Client: The target is archaeal ribonuclease P protein component 4. Its site mixes charged and aromatic side chains on helices with loops bearing cysteines and aliphatic residues. How does a nanobody cover the nonpolar patches while accommodating the charges?

Target sequence: MRKKQKDWAKDMAFQRIERLFELADQEFETHPGRSNRYVWLARRIGMRYRVRIPQELKEKMCKHCHAYLVQGVTARTRLRGDYITTTCLACGEHIRRPY

Starting nanobody: EVQLVESGGGLVQPGGSLRLSCAASGREPPLLAMAWYRQAPGKGRELVAGINSRGSTIYADSVKGRFTISRDNAKNTLYLQMNSLRPEDTAVYYCAADGYFDVRRLRNPRYEVDYWGQGTLVTVSS

Folding the sequences together gives this model.
């Protein structure tokens, strides 16, 4: 019983996380501050219910300042040797990945 | 939720100085941009100055060289030092805060700023 309630609560939290990232995308052009608040909230929901945010969504959020990342606007990505470096323009921090 | 509370307004003679303060309460997420706006009687609200959390600033042309915006990120407090005040600076001054870092968006009058204070009156008169 309690295991099923936990699974259901995590499923609902996951749907809320996905919805918040959809809203962040939809609102970014006119209300970019709201986009940042939406992904910030999605992160808090994942922490509260211990739900992993999928990698494709995590790449849309700065892991340092939690701003919503839009390539070419709030984020800049460059190849640097053996790494892909994404710079968050809101906080200036770098995120590196091997390729 | 974020609350913004202004202080420091009052009556001052032309050529005088005044320092406005705005205390922001609320912890999440960080307010990446803060600004001062003003509204004179019979006019629309206009940007005076803006500053982001990284220290980048913008100023209205009418106040450059006379006003200085600054911010204490640790205290979440915004300041406006107003020097060489003129009668045309008479207005209600509003503190504003936004979740977006690029303060240049604040020049767009159609841009909806996230949070507003109640305003503090500044009167510059003989």
């Amino acid at each position: 019983m309690r295991k099923k309630q936990k699974d259901w609560a995590k499923d609902m939290a996951f749907q809320r996380i996905e919805r918040l990232f959809e809203l962040a995308d939809q609102e970014f052009e006119t209300h970019p501050g709201r986009s940042n608040r939406y992904v910030w909230l999605a992160r808090r929901i994942g922490m509260r219910y211990r739900v992993r945010i999928p990698q494709e969504l995590k790449e849309k959020m700065c892991k340092h300042c939690h701003a919503y990342l839009v390539q070419g606007v709030t984020a800049r990505t460059r190849l640097r040797g053996d790494y892909i470096t994404t710079t968050c323009l809101a906080c200036g921090e770098h995120i590196r990945r091997p390729y | 939720e974020v609350q913004l509370v202004e202080s420091g307004g009052g009556l001052v003679q032309p050529g005088g100085s005044l320092r406005l303060s705005c205390a922001a309460s609320g912890r999440e997420p960080p307010l990446l941009a803060m600004a001062w706006y003003r509204q004179a009687p019979g006019k629309g609200r206009e940007l005076v100055a803006g500053i982001n959390s990284r220290g980048s600033t913008i100023y209205a042309d009418s106040v450059k060289g006379r006003f200085t915006i600054s911010r204490d990120n640790a205290k979440n407090t915004l300041y406006l030092q107003m020097n060489s005040l003129r009668p045309e600076d008479t207005a209600v001054y509003y503190c504003a805060a936004d979740g977006y870092f690029d303060v240049r968006r604040l020049r767009n009058p159609r841009y909806e700023v996230d949070y507003w204070g109640q305003g503090t009156l500044v009167t510059v008169s003989s």

Consultant: We can compare mutants, each built on the running best and judged against it. Every structure, gain and loss here is a computational estimate, not a measurement. Numbering runs sequentially along each chain, with no antibody scheme. Swaps are always in the binder, and the residues they touch are the target's.

Client: What does P29V+G99S do? In CDR1, P29 rests on target W40, and in CDR3, the backbone of G99 hydrogen-bonds to target N36.

Consultant: Computed binding goes down sharply, and no reliable pose emerges. Proline restricts a backbone and glycine frees it, so either swap might alter a loop's shape.

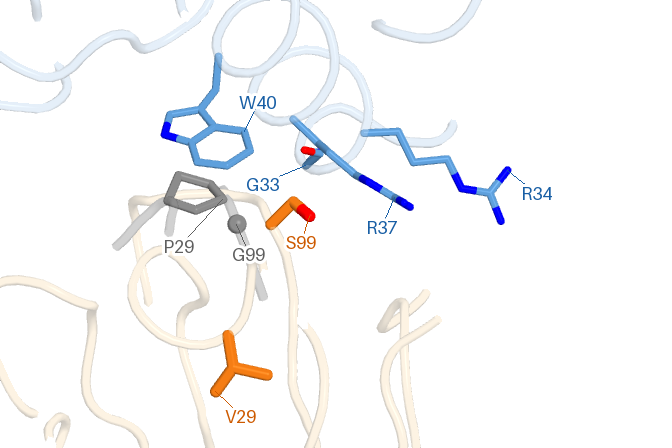
P29V+G99S near target G33, R34, R37 and W40, with old side chains gray, new ones orange and target residues blue. In every panel, a dashed line is a polar contact in that particular model; some don't hold up in repeat predictions, and the text doesn't count them.

Client: And L32F? That CDR1 leucine only grazes target N36 and A90.

Consultant: This mutant is predicted to bind more tightly and becomes the running best. F32 lies against target C65, A67 and A90. The larger ring probably fills out a nonpolar patch that leucine hardly reaches.

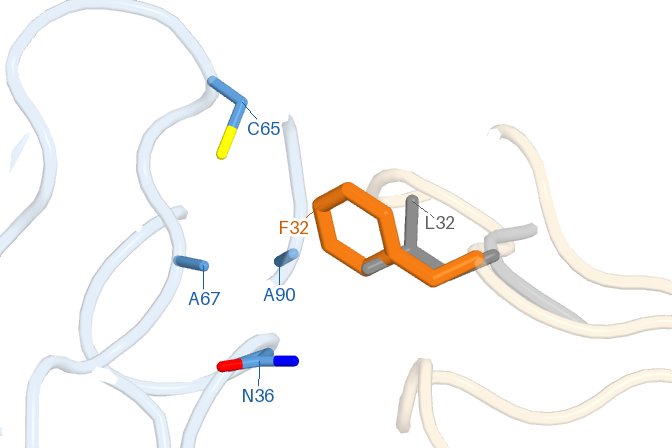
L32F beside target N36, C65, A67 and A90.

Client: What about F32L+F101L? F32 covers that patch, while F101 in CDR3 touches target T74, L89 and A90.

Consultant: It ranks far worse, and the binder cannot be placed with confidence. Removing both rings around target A90 plausibly leaves too little packing, though the share due to F101L is unclear.

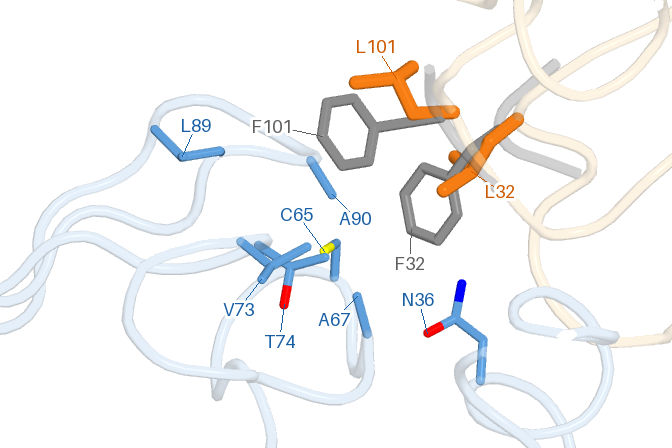
F32L+F101L with target C65, A67, T74, L89 and A90.

Client: How does P29L fare alone? In the running best, the proline meets target R37 and W40.

Consultant: Predicted affinity falls steeply, with no dependable pose. Leucine is also nonpolar, so I infer that proline's compact ring or its backbone constraint is what matters.

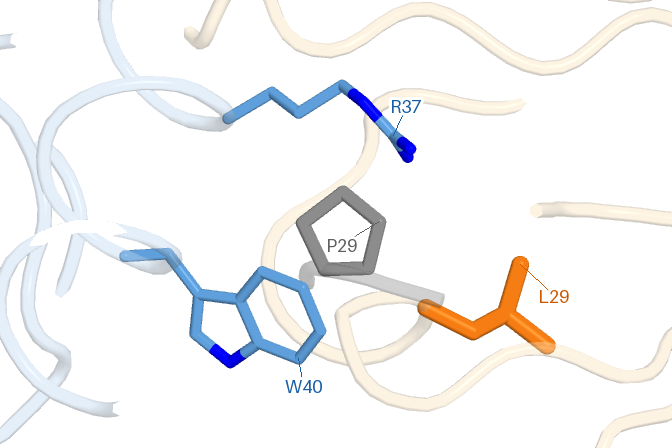
P29L laid onto the earlier design's pose, by target R37 and W40.

Client: Take S53T+G99L. S53 in CDR2 brushes target A90, and G99 has its backbone bond to N36.

Consultant: Computed binding goes up, and both swaps join L32F in the running best. T53 still only brushes A90, while L99 keeps the bond and adds packing against target G33 and R37. Binder P30 loses its packing on W40, and binder E112 its hydrogen bond to H31. Leucine covering the helix surface beside a glycine is the likelier benefit, but neither swap is isolated.

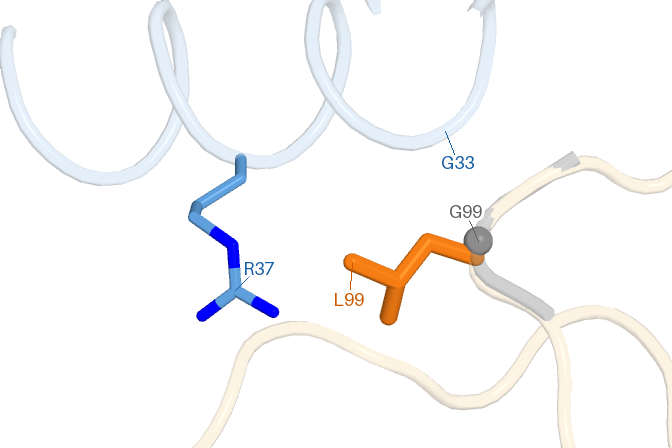
G99L next to target G33 and R37.

Client: What happens with Y100R+F101L? Y100 sits against target F28, P32 and T74, and F101 against T74, L89 and A90.

Consultant: The calculation strongly disfavors it and settles on no trustworthy pose. Losing adjacent rings while bringing a charge to a largely nonpolar patch may be the cause.

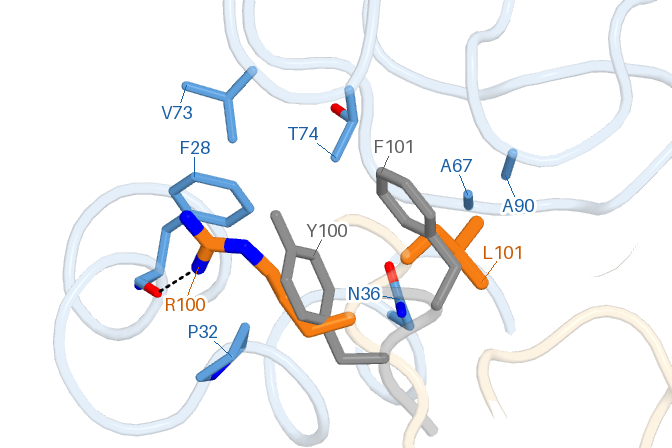
Y100R+F101L among target F28, P32, T74 and A90.

Client: And F32V+F101L? These rings flank target A90, with F32 also reaching C65 and A67.

Consultant: It is predicted to bind much more weakly, and its placement is uncertain. As with two leucines, smaller aliphatic side chains probably cover these target loops poorly.

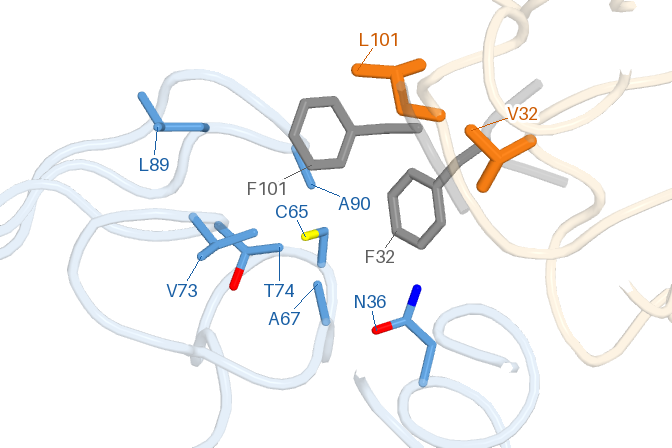
F32V+F101L facing target C65, A67, T74, L89 and A90.

Client: How about P29Y+R54Y? P29 contacts target R37 and W40. R54, in CDR2, hydrogen-bonds to the backbone of target L89 and lies along A90 and C91.

Consultant: This mutant ranks far worse and lacks a credible pose. Given P29L, losing the proline could suffice, although tyrosine may also fail to reproduce arginine's bond.

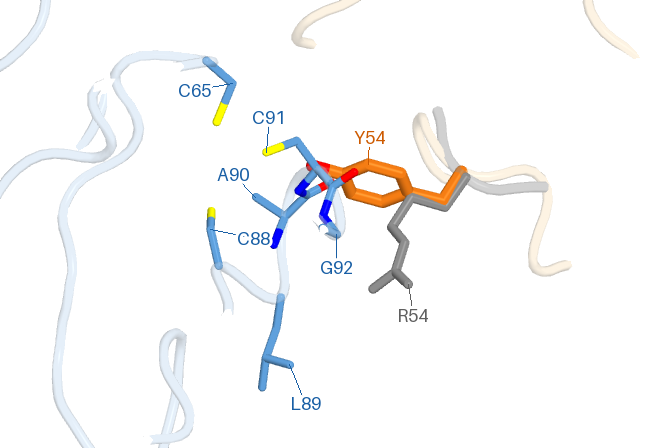
R54Y laid onto the earlier design's pose, near target L89, A90 and C91.

Client: What does R105Y do by itself? This CDR3 arginine bonds to the backbone of target E29 and leans on P32.

Consultant: Computed binding drops a long way, leaving no reliable pose. A backbone carbonyl is a good partner for arginine's hydrogen-bond donors, and a stiffer tyrosine probably cannot reach it in the same way.

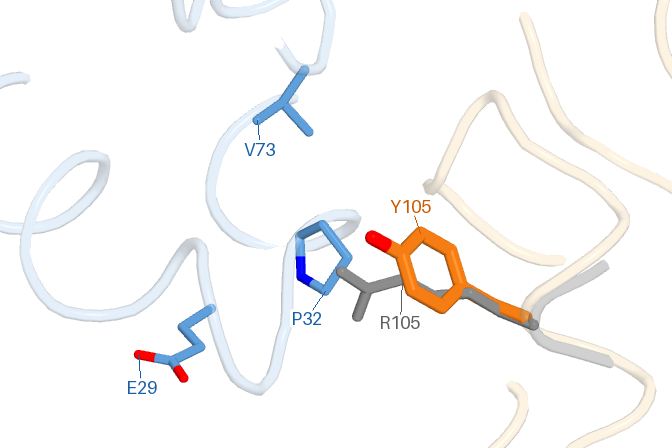
R105Y laid onto the earlier design's pose, with target E29, P32 and V73.

Client: Consider R54S+Y100H. R54 holds the target's L89 backbone, and Y100 spans F28, P32 and T74.

Consultant: Predicted affinity falls sharply. S54 merely grazes A90, and H100 keeps F28 and P32 but loses T74. Both replacements seem too short to maintain the original contacts.

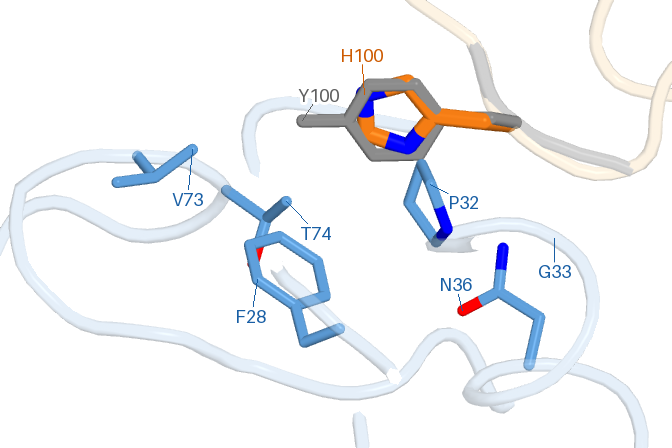
Y100H beside target F28, P32 and T74.

Client: And R54M+Y100L, starting from those same contacts?

Consultant: It is heavily disfavored by the calculation. M54 retains only C91, and L100 only P32. Elsewhere, binder E28 and P30 gain packing on target W40, E28 forms a salt bridge with target R44, and binder R27 no longer crowds that like charge, while P29 loses R37. The gains apparently cannot repay the missing backbone bond and aromatic coverage.

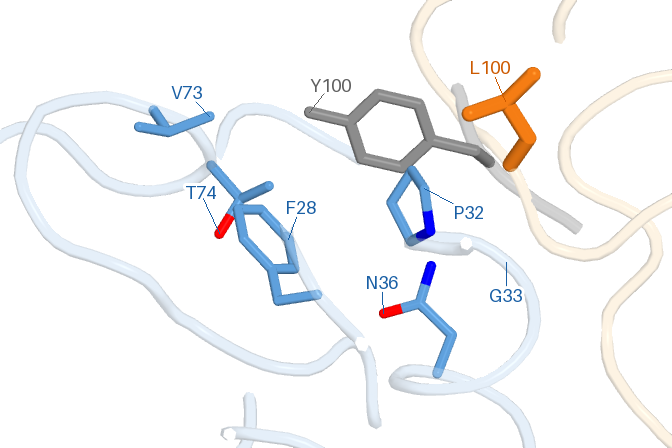
Y100L beside target F28, P32 and T74.

Client: What of P30Q+L99V? P30 now only skims target W40 and C65, while L99 covers G33 and R37 and bonds to N36.

Consultant: Computed binding goes down markedly, without a convincing pose. Valine branches close to the backbone and may fit the helix poorly, or losing proline may loosen CDR1. The pair cannot separate these explanations.

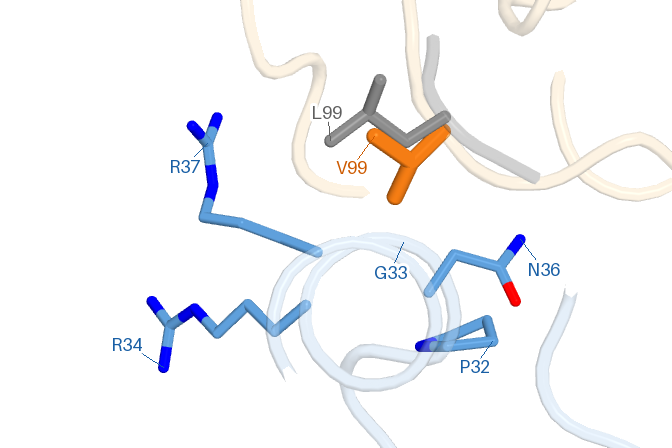
L99V laid onto the earlier design's pose, near target G33, N36 and R37.

Client: How does E28Q+L99D compare? E28 lightly touches target W40, and L99 has those same helix contacts.

Consultant: It ranks much worse. Q28 stays peripheral, and D99 keeps G33 and the N36 bond but stops packing against R37. Binder Y115 also loses its hydrogen bond to R37, and R54 its contact with A90. A short carboxylate is probably a poor substitute for leucine's nonpolar surface.

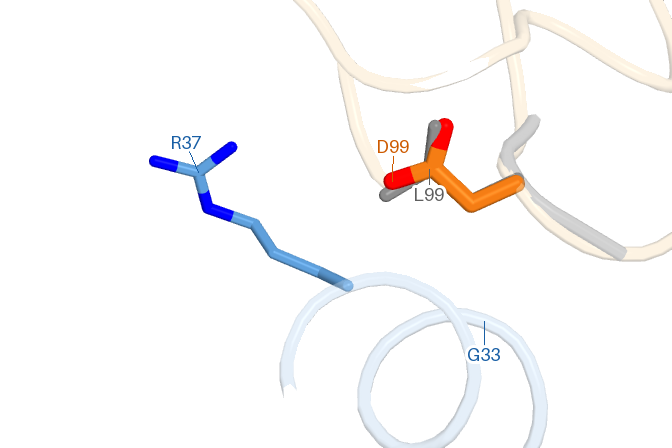
L99D with target G33 and R37.

Client: And F101Y+R105Y? F101 lies on target T74, L89 and A90, and R105 engages E29 and P32.

Consultant: The mutant is predicted to bind far more weakly. Y101 gains a hydrogen bond to the backbone of target V73 but loses T74. Y105 keeps P32 without the E29 bond, and binder Y111 comes off P32. Since R105Y is costly alone, F101Y need not be at fault.

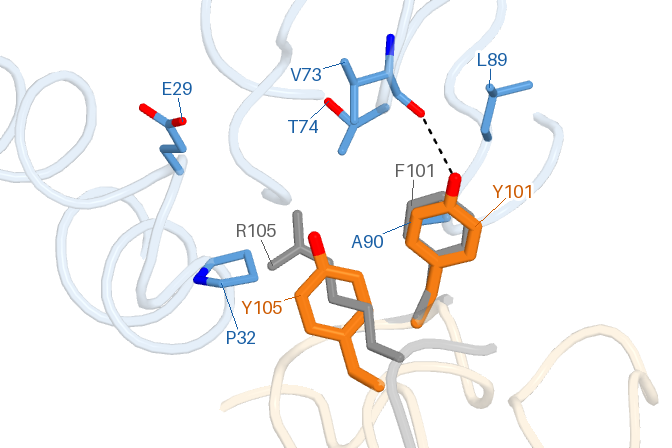
F101Y+R105Y among target E29, P32, V73, T74, L89 and A90.

Client: What about Y100L+R105H? Both old residues touch target P32, with Y100 also on F28 and T74, and R105 bonded to E29.

Consultant: Predicted affinity falls, though less drastically. Both new side chains keep only P32. Binder R54 loses its L89 bond and A90 contact, and P29 loses R37, while P30 gains W40, and F32 and L99 gain packing on N36. That scattered packing seemingly compensates only in part.

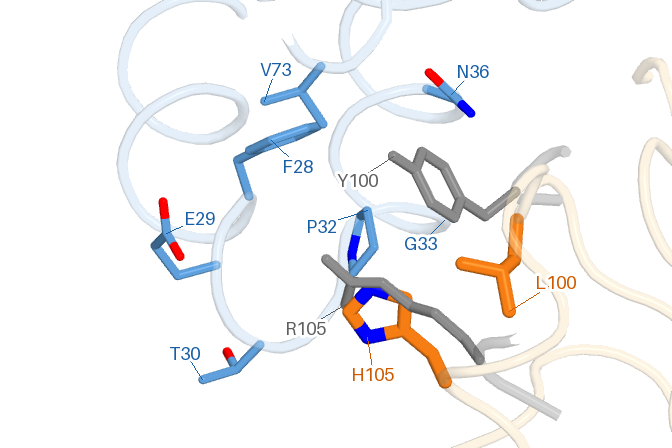
Y100L+R105H near target F28, E29 and P32.

Client: How does L99E+F101W do? L99 rests on target G33 and R37, and F101 on T74, L89 and A90.

Consultant: The calculation disfavors it by a wide margin. Yet those contacts persist, and E99 adds a salt bridge to R37, though binder Y111 loses P32. The contacts do not readily explain so large a drop. Partly burying a carboxylate or accommodating tryptophan might be costly.

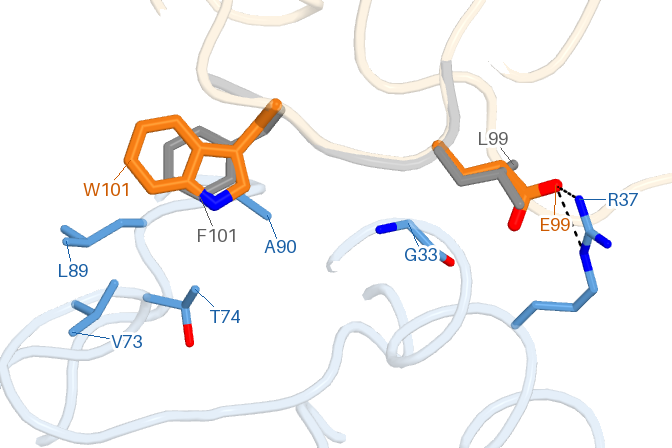
L99E+F101W with target G33, R37, T74, L89 and A90.

Client: And E28G+F101H? E28 just brushes target W40, and F101 again contacts T74, L89 and A90.

Consultant: Predicted affinity rises, so both swaps enter the running best. G28 still brushes W40, and H101 keeps phenylalanine's partners, so the contacts leave the gain unexplained. Glycine might relax CDR1, or a small polar ring might suit the surface near T74.

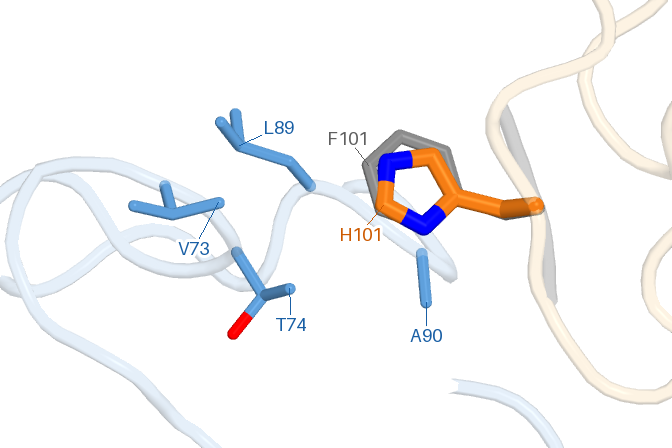
F101H against target T74, L89 and A90.

Client: What does R54Y+R105Y do? These arginines bond to the target backbone at L89 and E29, respectively.

Consultant: Computed binding goes down steeply, and the pose is unresolved. Both bonds are presumably lost, although R105Y could account for the drop alone.

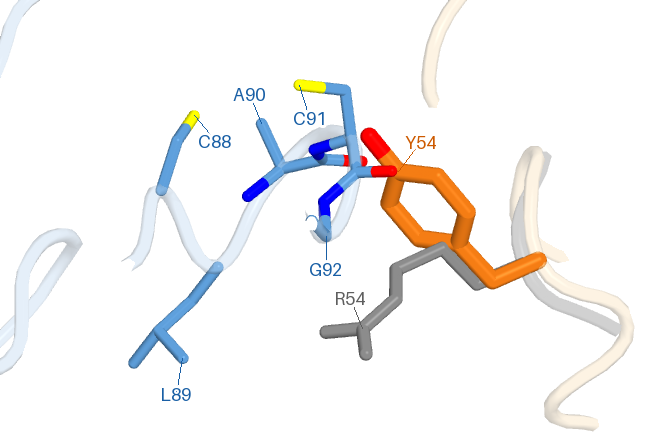
R54Y laid onto the earlier design's pose, beside target L89, A90 and C91.

Client: And G28W+Y100S? G28 scarcely meets target W40, while Y100 covers F28, P32 and T74.

Consultant: It ranks far worse, with no dependable placement. Serine probably leaves the tyrosine's patch uncovered, in line with other replacements there, but a bulky W28 could also disturb CDR1.

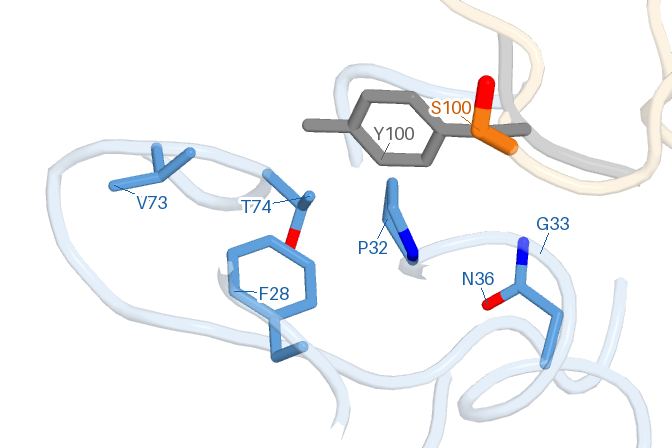
Y100S laid onto the earlier design's pose, near target F28, P32 and T74.

Client: Which design ranks best overall?

Consultant: The one carrying E28G+L32F+S53T+G99L+F101H. It ranks far better than the start, and its interface is predicted with confidence.

Its sequence: EVQLVESGGGLVQPGGSLRLSCAASGRGPPLFAMAWYRQAPGKGRELVAGINTRGSTIYADSVKGRFTISRDNAKNTLYLQMNSLRPEDTAVYYCAADLYHDVRRLRNPRYEVDYWGQGTLVTVSS

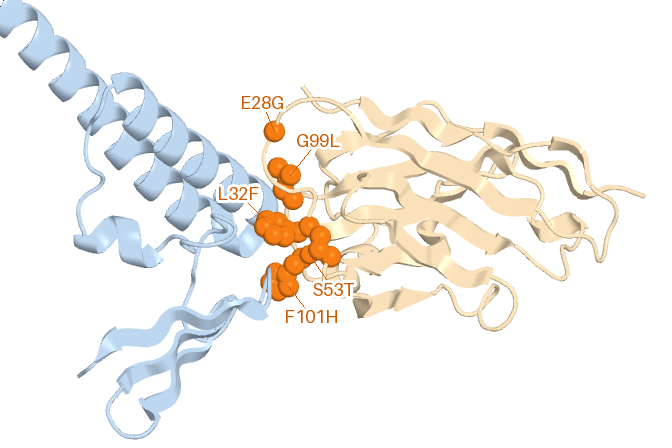
The whole final complex, with the target pale blue, the binder pale orange and side chains that differ from the start as orange spheres.

Client: So what does this target want from a binder?

Consultant: The predictions favor rings over its nonpolar patches: binder F32 on target C65, A67 and A90, Y100 on F28, P32 and T74, and histidine or phenylalanine at 101 on T74, L89 and A90. They favor proline at binder 29 against target R37 and W40, and leucine at 99 over G33 and R37. They also favor arginines at binder 54 and 105, donating hydrogen bonds to the target backbone. Binder E112 and Y115 supply polar partners for target R34 and R37, and Y111 adds packing on P32, though no mutant varies those three.

Single swaps support P29, F32 and R105 most directly, while the other preferences rest on pairs. On these predictions, avoid trading the rings for aliphatic or small side chains, replacing P29 or either anchoring arginine, and putting an acid at 99 merely because a target arginine is nearby.